# Reading a Helical Binder Against an AraC Family Regulator

The surface covered by this binder is mostly helical, with proline, leucine and valine side chains offering greasy patches, arginines adding positive charge, and nearby loops adding smaller polar groups. It belongs to an AraC family transcriptional regulator from Actinomycetes, a member of a large family of DNA-binding proteins that control gene expression. The binder is a 66-residue minibinder built from three helices and their connecting loops.

Target sequence: MTGSAVGESDGARRRPTPLLTPYVRSYEGYRLDGFPSGTHLGMPSPEVTVILTISEPVELSRGDGRCPERFDALAGGLSTQPVPIVHHGRQHGIQLALTPAGARALLGVPAAALGPWAVDLEDVIGADGRELFDRISAVESWDERFAVLDRLLTRRLVAARSTSPDGHLVHAWHLLVTHPARPVRAVADELGWSRRHLANRCAAEFGLSPKDVARVARFDRSRRMLRADPGRRLADVAAECGFYDQAHLARDWRDLAGVPPSRWLEDEVFPFVQDDRGVPGRHSET

Starting binder sequence: MTLEELYKLFSDEELDKLIEIIEKLLKTLKNGDNSPWGGILTNEEAIKQMEKHKEVIENILEERKK

This is the structural model for those sequences.
């Protein structure tokens, strides 16, 4: 047995049809089987998460002595804390990454209303959540599953009460997520907003302060960069992602992930993790 | 699945609504410095995609009239 490959993995990643891209950034299908039981950390991200399971529910643990919560399909808002996923060596499903506009158009609520944990998808979108789950399970190839998503999410868009993204909010989210090193004041100035107005809009829409949106985005960028090139020097990662220095990067990893980057890279043995920005990923040999 | 295959799955009423959605998105793209596709498509690329999607839908509706 090689040191980094224990089970079998399969997966695919695709962008949605272009009409959906303002609302959904990616579909990421994964199938892992034959791995040791363990815990996987769902890391903070500036995107809303939807997970549709295929073979067995996903189990989330709060780590406070309560039994794990089980979901056939879930939605989760933005958070500054990781989500521990308990698994029994098998994980099979599709993760969707929604924009805040996608939460409103496709889920009918702002990202802030989903909260930092997880809610049952059927509780958010009713029978359509059950249909997504059923239809994804009824086909076997990733291409067929992604076609189901394109069809059913486009039908959600047709039924949506509001489909036009708020232009200022889209711009605010873009600036905070893609330029996370910029001071919040500079973001507000570019939008023609006061800092107070920016904070109010971020709280209402994202459930996070502008500083926390940028902080999560900066963290997420560093995570993706390290996943794509695990040998990259942490000082260089910090500089490129807009951290003040390597110590700042280390503090944010402790606060947002609860683990240092090196420990995360060592423990991330599931090959389904893929970079959704087109940067080449490194997988354990299988 | 092609765009034509996707949009053929929708009724005429649903396709009319999709055209309305696309036209609103085109107006946003043409009027502003915001980009709902930011980080994935430029505004020019997004306009081309939305015009392509609209044309596909319009051709389906026209064929159904025959």
């Amino acid at each position: 047995m090689t040191g980094s490959a224990v089970g079998e993995s399969d997966g695919a990643r695709r962008r949605p049809t272009p009409l959906l891209t303002p609302y959904v950034r990616s579909y990421e299908g994964y199938r892992l089987d034959g791995f040791p039981s363990g815990t996987h950390l769902g890391m903070p991200s500036p995107e809303v998460t939807v997970i549709l399971t295929i073979s067995e529910p996903v189990e989330l643990s709060r780590g406070d002595g309560r039994c794990p919560e089980r979901f056939d399909a879930l939605a989760g808002g933005l958070s500054t804390q990781p989500v521990p996923i308990v698994h029994h060596g098998r994980q099979h499903g599709i993760q969707l990454a929604l924009t805040p506009a996608g939460a409103r158009a496709l889920l009918g609520v702002p990202a802030a209303a989903l909260g930092p944990w997880a809610v049952d998808l059927e509780d958010v979108i009713g029978a359509d959540g059950r249909e997504l789950f059923d239809r994804i399970s009824a086909v076997e190839s990733w291409d067929e599953r992604f076609a189901v998503l394109d069809r059913l999410l486009t039908r959600r868009l047709v039924a949506a009460r509001s489909t036009s993204p708020d232009g200022h909010l889209v711009h605010a989210w873009h600036l905070l997520v893609t330029h996370p090193a910029r001071p919040v004041r500079a973001v507000a100035d570019e939008l023609g907003w006061s800092r107070r107005h920016l904070a109010n809009r971020c709280a209402a829409e994202f459930g996070l302060s502008p500083k926390d949106v940028a902080r999560v985005a900066r963290f997420d960028r560093s995570r993706r960069m390290l996943r794509a090139d695990p040998g990259r020097r942490l000082a260089d990662v910090a500089a490129e992602c807009g951290f003040y220095d390597q110590a700042h990067l280390a503090r944010d990893w402790r606060d947002l992930a609860g683990v240092p980057p090196s420990r995360w890279l060592e423990d991330e043995v599931f090959p389904f993790v893929q970079d959704d920005r087109g940067v080449p990923g490194r997988h354990s040999e299988t | 699945m092609t765009l034509e295959e996707l949009y053929k799955l929708f009724s005429d009423e649903e396709l009319d609504k999709l055209i309305e959605i696309i036209e609103k998105l085109l107006k946003t793209l043409k009027n502003g410095d915001n980009s709902p596709w930011g980080g994935i498509l430029t505004n020019e690329e997004a306009i081309k995609q939305m015009e392509k999607h609209k044309e596909v839908i319009e051709n389906i509706l026209e064929e159904r009239k025959k």

At the outset, the binder's Leu18 and Glu14 lay against the target's Val158, while its Phe10 covered target residues Arg151, Thr154 and Arg155. On the other side of the interface, the binder's Trp37, Gln49, Met50 and His53 gathered around the target's Pro18, Leu19, Thr21 and Pro22. Every structure described here, and every gain, loss or tie, was computed rather than measured. Each step was compared with the running best, which at first was the starting design.

## 1. Leu18 to Pro

The first replacement put proline in the middle of the binder's second helix, and it was predicted to be severely damaging. Leu18 had filled space against the target's Thr154 and Val158; with Pro18 in the binder, the model could no longer place the interface with confidence. Proline disrupts helices, so a disturbed helix was the likely reason. The starting design remained the running best.

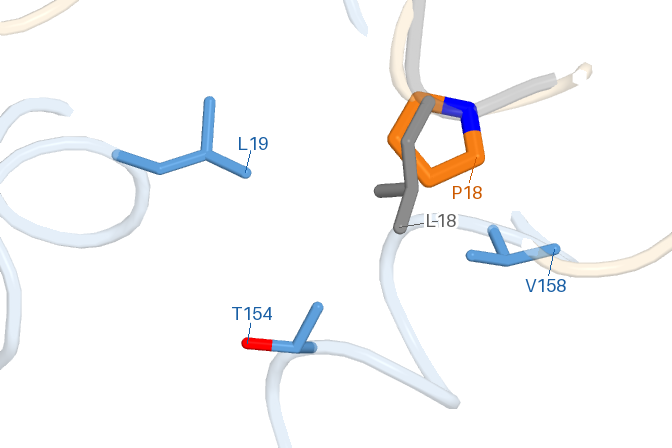
Leu18 to Pro in the binder, laid onto the earlier pose, with the old side chain gray, the new one orange and target residues Leu19, Thr154 and Val158 blue. Each close-up shows one of several predicted models, with close polar atoms joined by dashes; some don't hold up in repeat predictions, and the text doesn't count them.

## 2. Phe10 to Trp with Ser35 to Val

Two loop replacements came together here, and the pair was far inferior by the score. Phe10 had rested on the target's Arg151, Thr154 and Arg155, whereas Ser35 had only grazed its Val170. Neither new side chain was placed reliably. The bulkier Trp may have fitted poorly where Phe had sat, but the pairing left each residue's share unknown. Neither change was carried forward.

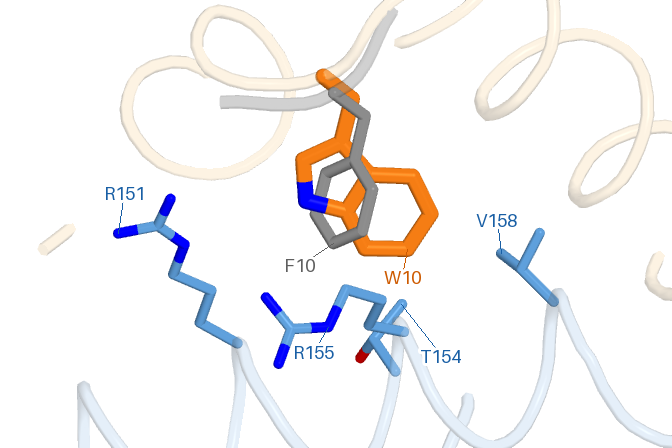
Phe10 to Trp in the binder, laid onto the earlier pose, with target residues Arg151, Thr154, Arg155 and Val158.

## 3. Lys66 to Arg

Exchanging the binder's final residue, Lys66, for Arg was predicted to be tolerated, with the score about level. Neither side chain held a steady contact with the target. The binder's Phe10 did lose its contact with target Arg151, though without a visible cost. Lys and Arg are both positively charged, which probably made this a mild exchange. Lys66 was kept.

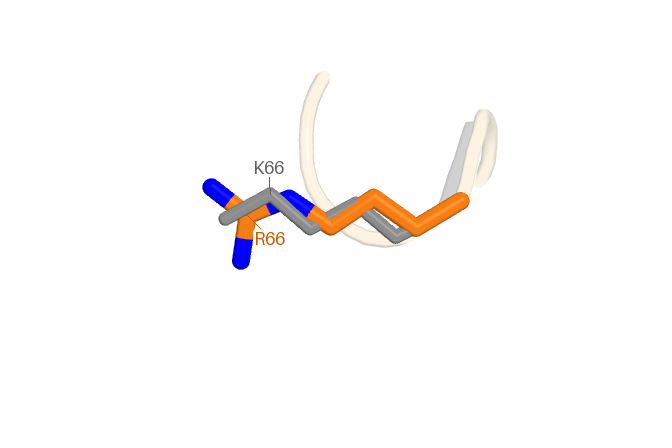
Lys66 to Arg in the binder, with no target residue close enough to be drawn.

## 4. Glu14 to Val with Ser35 to Met

This step joined a helix 2 replacement, Glu14 to Val, to a loop replacement, Ser35 to Met. The predicted effect was strongly negative. Val14 still met the target's Val158, and Met35 still only brushed Val170. The losses lay elsewhere in the binder's loop: Pro36 left target Pro165, Trp37 lost its hydrogen bond to the backbone of Pro18, and Gly38 lost its backbone hydrogen bond to Arg25. Those losses may have contributed, but they could not be assigned to either replacement. The starting design stayed in place.

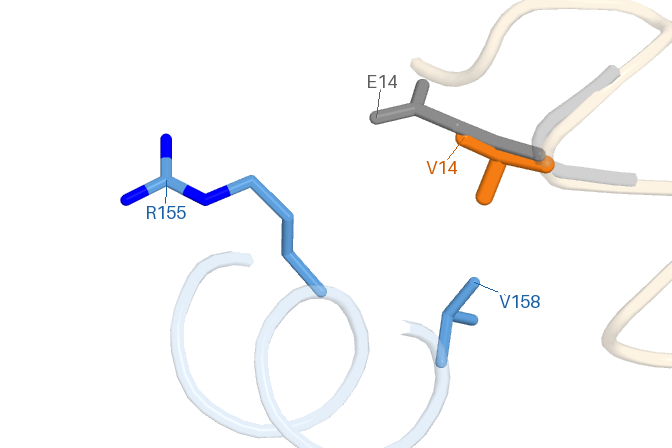
Glu14 to Val in the binder, with target residues Arg155 and Val158.

## 5. Tyr7 to Arg

On the first helix, replacing Tyr7 with Arg was far inferior by the score. Tyr7 had made only light contact with the target's Leu19 and Thr154, yet the model lost confidence in the placement once Arg was there. Trading an aromatic ring for a charged chain beside greasy Leu19 was plausibly unfavorable, although such slight contacts did not explain the size of the drop. Tyr7 was retained.

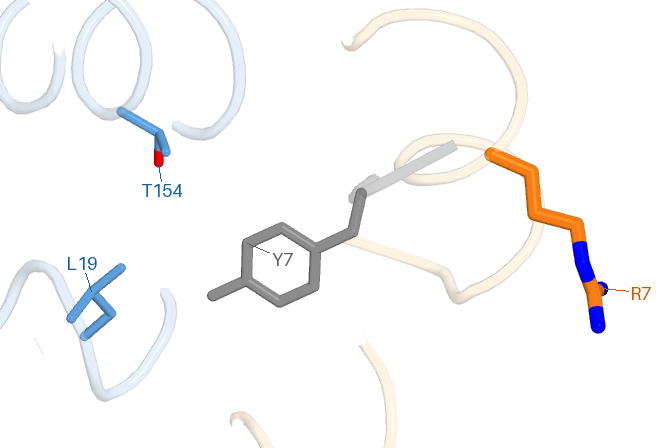
Tyr7 to Arg in the binder, laid onto the earlier pose, with target residues Leu19 and Thr154.

## 6. Leu18 to Tyr with Gly38 to Arg

Position 18 returned, this time as Tyr, alongside Gly38 to Arg in the loop. Together they were predicted to be severely damaging. Leu18 had covered target residues Thr154 and Val158, and the backbone of Gly38 had bonded to the target's Arg25; neither new residue had a dependable placement. Arg38 would have brought positive charge toward a positively charged Arg25, one possible source of trouble, but the two effects were not separated. Both original residues stayed.

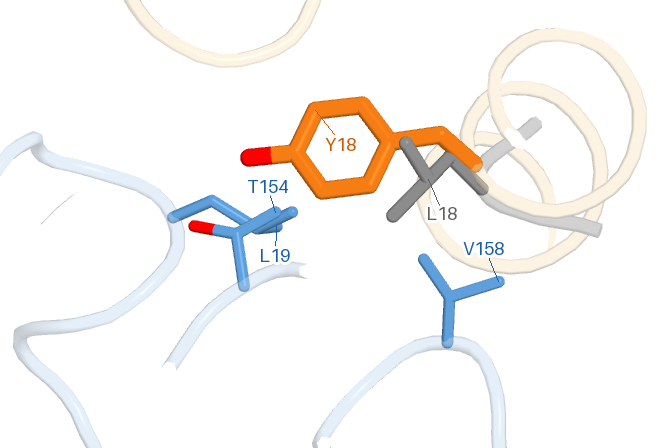
Leu18 to Tyr in the binder, with target residues Leu19, Thr154 and Val158.

## 7. Asn43 to Arg

Replacing Asn43 with Arg at the third helix was superior by the score, a plain improvement. Neither residue touched the target steadily, so direct contact did not explain the gain. The surrounding picture did shift: the binder's Ser35 gained a hydrogen bond to target His171 and contact with His174, and Pro36 moved from Pro165 to Val170. In exchange, Phe10 lost Arg151 and Trp37 lost its bond to the Pro18 backbone. Arg43 was carried forward in the new running best.

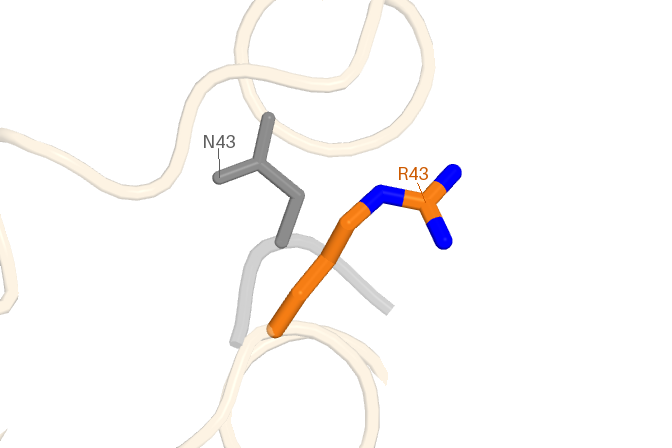
Asn43 to Arg in the binder, with no target residue close enough to be drawn.

## 8. Leu9 to Asn

With Arg43 in place, Leu9 to Asn on the first helix was predicted to be tolerated, leaving the score essentially level. Leu9 had leaned on the target's Arg151; Asn9 made only slight contact with Arg155. Meanwhile the binder's Leu6 gained contacts with target residues Thr17 and Asp150, which may have offset the loss. The running best kept Leu9.

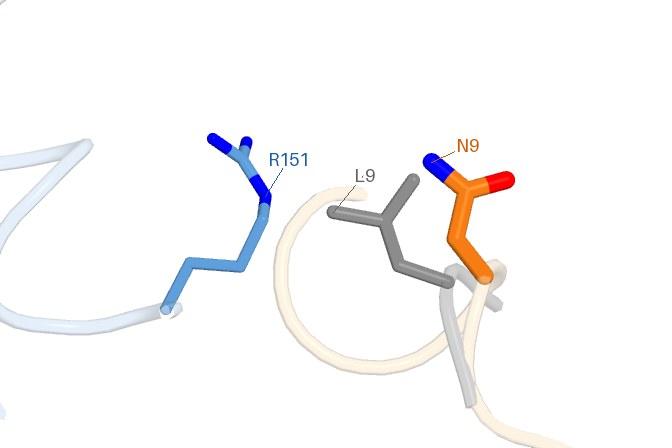
Leu9 to Asn in the binder, with target residue Arg151.

## 9. Pro36 to Met with His53 to Thr

This step paired Pro36 to Met in the loop with His53 to Thr on the third helix, and the pair was predicted to be advantageous, again by a plain margin. Met36 kept contact with the target's Pro22 and the backbone hydrogen bond to Arg25, added Tyr23 and Ser164, and gave up Val170. Thr53 kept only faint contact with Pro18 and Leu19, where His53 had sat more firmly. Elsewhere, the binder's Leu3, Leu6 and Leu18 gained contacts with target Pro18, Thr17 and Leu19 respectively, while Ile40 lost Arg15 and Thr21. Met's longer, flexible side chain may have helped, but the gain belonged to the pair. Both replacements joined Arg43 in the running best.

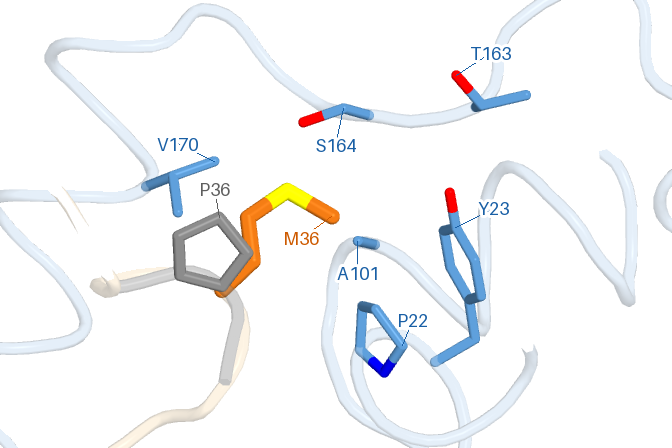
Pro36 to Met in the binder, with target residues Pro22, Tyr23, Ala101, Thr163, Ser164 and Val170.

## 10. Leu9 to Gln

Leu9 to Gln produced no meaningful change in the score. Gln9 stayed against the target's Arg151 and added a hydrogen bond to it. Gln is polar enough to bond yet long enough to keep touching Arg151, but the extra bond brought no predicted advantage. Leu9 remained.

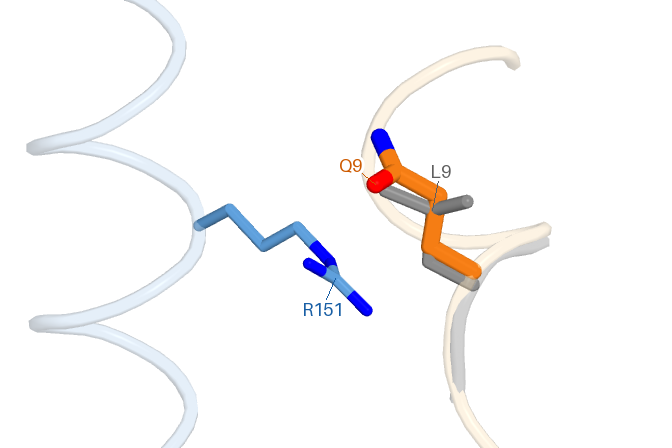
Leu9 to Gln in the binder, with target residue Arg151.

## 11. Lys48 to Glu

Turning Lys48 into Glu reversed a charge on the third helix, and the predicted effect was neutral. Neither residue had a steady partner on the target, which probably explains the small consequence. The binder's Met36 lost its contact with target Ser164, but the score barely registered it. Lys48 stayed in the running best.

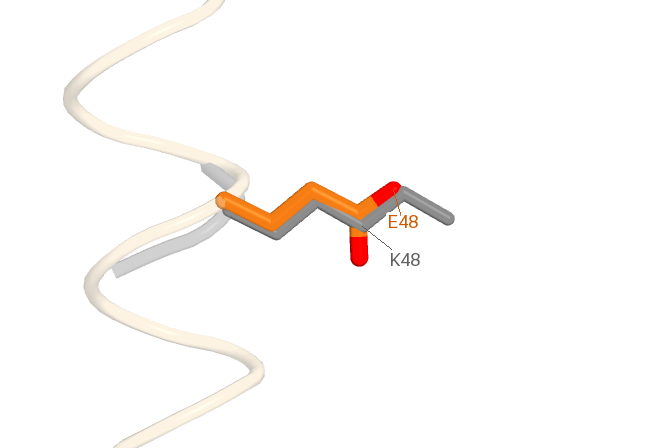
Lys48 to Glu in the binder, with no target residue close enough to be drawn.

## 12. Leu9 to Met

Met at position 9 was also predicted to be tolerated, about equal to Leu. Both side chains lay against the target's Arg151, and both are nonpolar and of similar size, so a near tie was reasonable. The running best was unchanged.

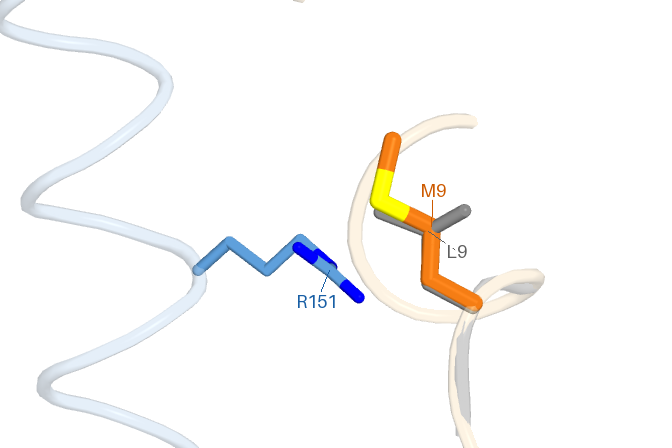
Leu9 to Met in the binder, with target residue Arg151.

## 13. Leu25 to Val with Trp37 to Gln

Here Leu25 to Val on helix 2 accompanied Trp37 to Gln in the loop, and the combination was far inferior by the score. Trp37 had bonded to the target's Thr21 and covered both Thr21 and Pro22; Gln37 merely skimmed His174. Val25 had only glancing contact with Pro22 and Tyr23, where Leu25 had pressed on Pro22. The binder's Ser35 also lost His171 and His174, and Ile40 lost Arg25, while Met50 gained Pro22. Losing the broad aromatic Trp was a likely contributor, though the shorter Val could have mattered too. Neither replacement was adopted.

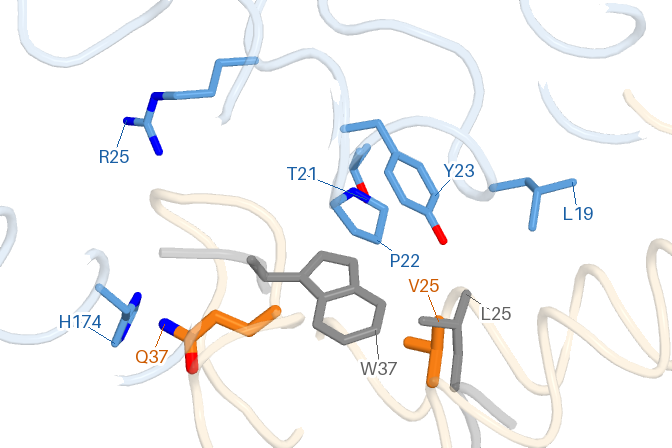
Trp37 to Gln and Leu25 to Val in the binder, with target residues Leu19, Thr21, Pro22, Tyr23, Arg25 and His174.

## 14. Ser35 to Phe

On its own, Ser35 to Phe was predicted to be tolerated, with little movement in the score. Ser35 had touched target residues Val170 and His174 and bonded to His171. Phe35 touched all three but lost the bond, and the binder's Ile21 gained Thr163. Extra aromatic contact may have balanced the missing hydrogen bond. Ser35 was kept.

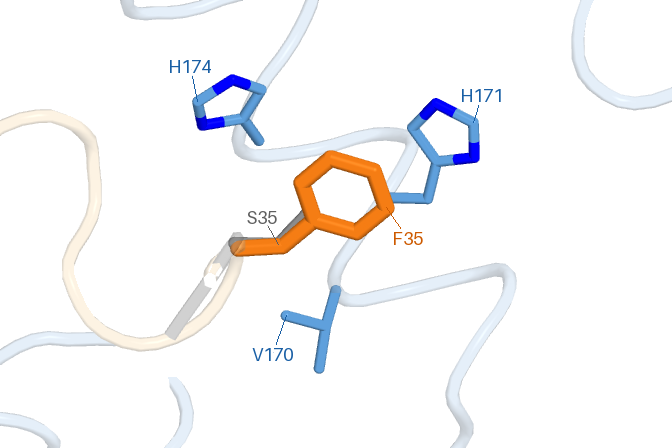
Ser35 to Phe in the binder, with target residues Val170, His171 and His174.

## 15. Leu9 to Ile

Ile at position 9 left the score about where it was. It held the same contact with the target's Arg151 as Leu9, and the two side chains are equally greasy and alike in size, a simple reason for the tie. Leu9 stayed.

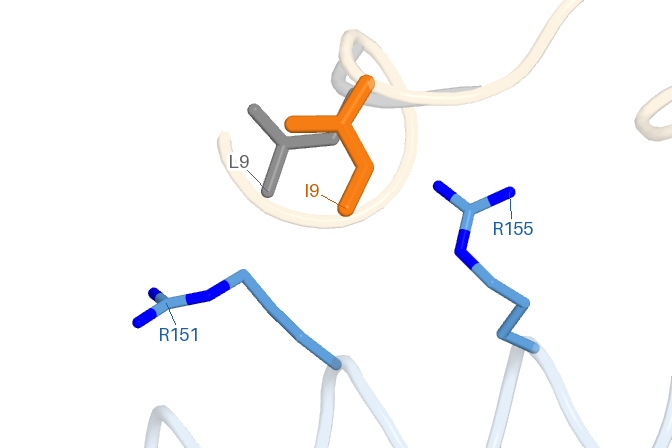
Leu9 to Ile in the binder, with target residues Arg151 and Arg155.

## 16. Phe10 to Glu

Replacing Phe10 with Glu was predicted to be damaging, a clear decline though not among the steepest. Phe10 had covered the target's Thr154 and Arg155; Glu10 kept no steady contact. Negative charge near arginines might sound attractive, but here it apparently did not repay the lost aromatic surface. Phe10 was retained.

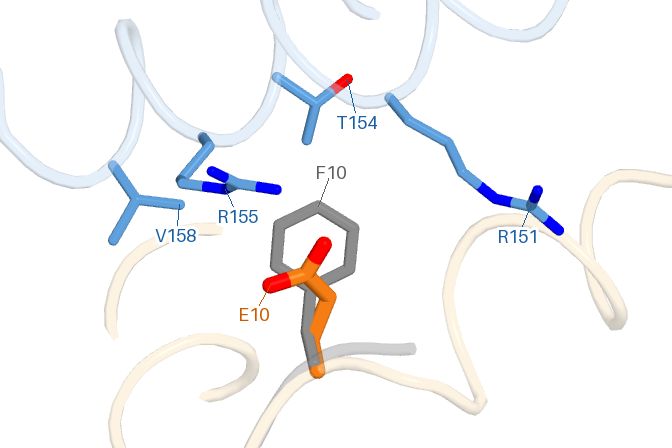
Phe10 to Glu in the binder, with target residues Arg151, Thr154, Arg155 and Val158.

## 17. Gly39 to Tyr

Gly39 to Tyr was predicted to be tolerated, scoring about the same as the running best. Gly39 had only skimmed the target's His174, whereas Tyr39 settled against Thr178, and the backbone of the binder's Ile40 gained a hydrogen bond to Arg15. The contacts did not explain why these additions brought no benefit. Gly39 remained.

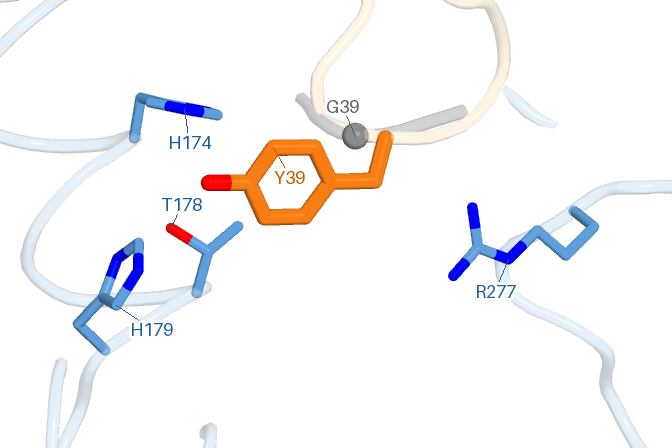
Gly39 to Tyr in the binder, with target residues His174, Thr178, His179 and Arg277.

## The design that emerged

The overall best was the design from step 9, carrying Asn43 to Arg, Pro36 to Met and His53 to Thr. By the score it was far superior to the starting design, and its interface was modelled with confidence.

Final binder sequence: MTLEELYKLFSDEELDKLIEIIEKLLKTLKNGDNSMWGGILTREEAIKQMEKTKEVIENILEERKK

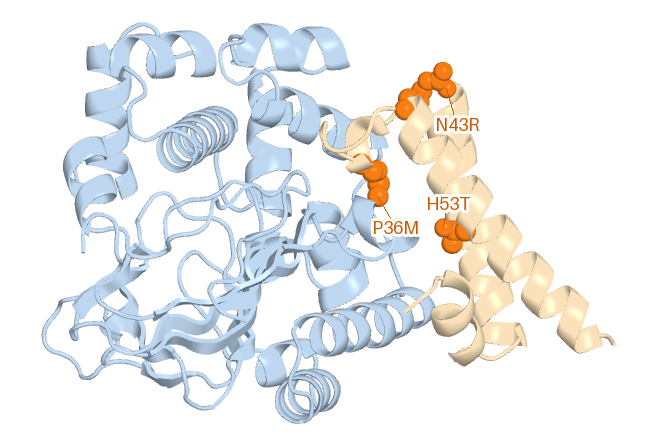
The whole final complex, with the target pale blue, the binder pale orange, and the side chains that differ from the start shown as orange spheres.

## What this target wants from a binder

The predictions favored greasy and aromatic side chains at the binder's central contacts. Leu18 suited the surface around the target's Leu19, Thr154 and Val158; Pro there was strongly disfavored, and Tyr failed only in company with Gly38 to Arg. Phe10 was favored over Glu beside Thr154 and Arg155, while Trp remained unresolved because it arrived with a second change. Tyr7 deserved keeping despite its light contacts, since Arg was predicted to be very costly.

Near the target's Thr21 and Pro22, the predictions favored keeping Trp37 and Leu25, although their replacements were tested only together. Met36 with Thr53 was a favorable pair whose credit could not be divided. Arg43 was favored by itself, for reasons the contacts did not reveal.

Position 9 was forgiving: Leu, Ile, Met, Gln and Asn all scored alike. Position 35 accepted Ser or Phe, while its Val and Met versions were tested only within damaging pairs. The predictions advise against a helix breaker at position 18, charge in place of the aromatics at positions 7 and 10, and the assumption that an added contact must bring stronger predicted binding.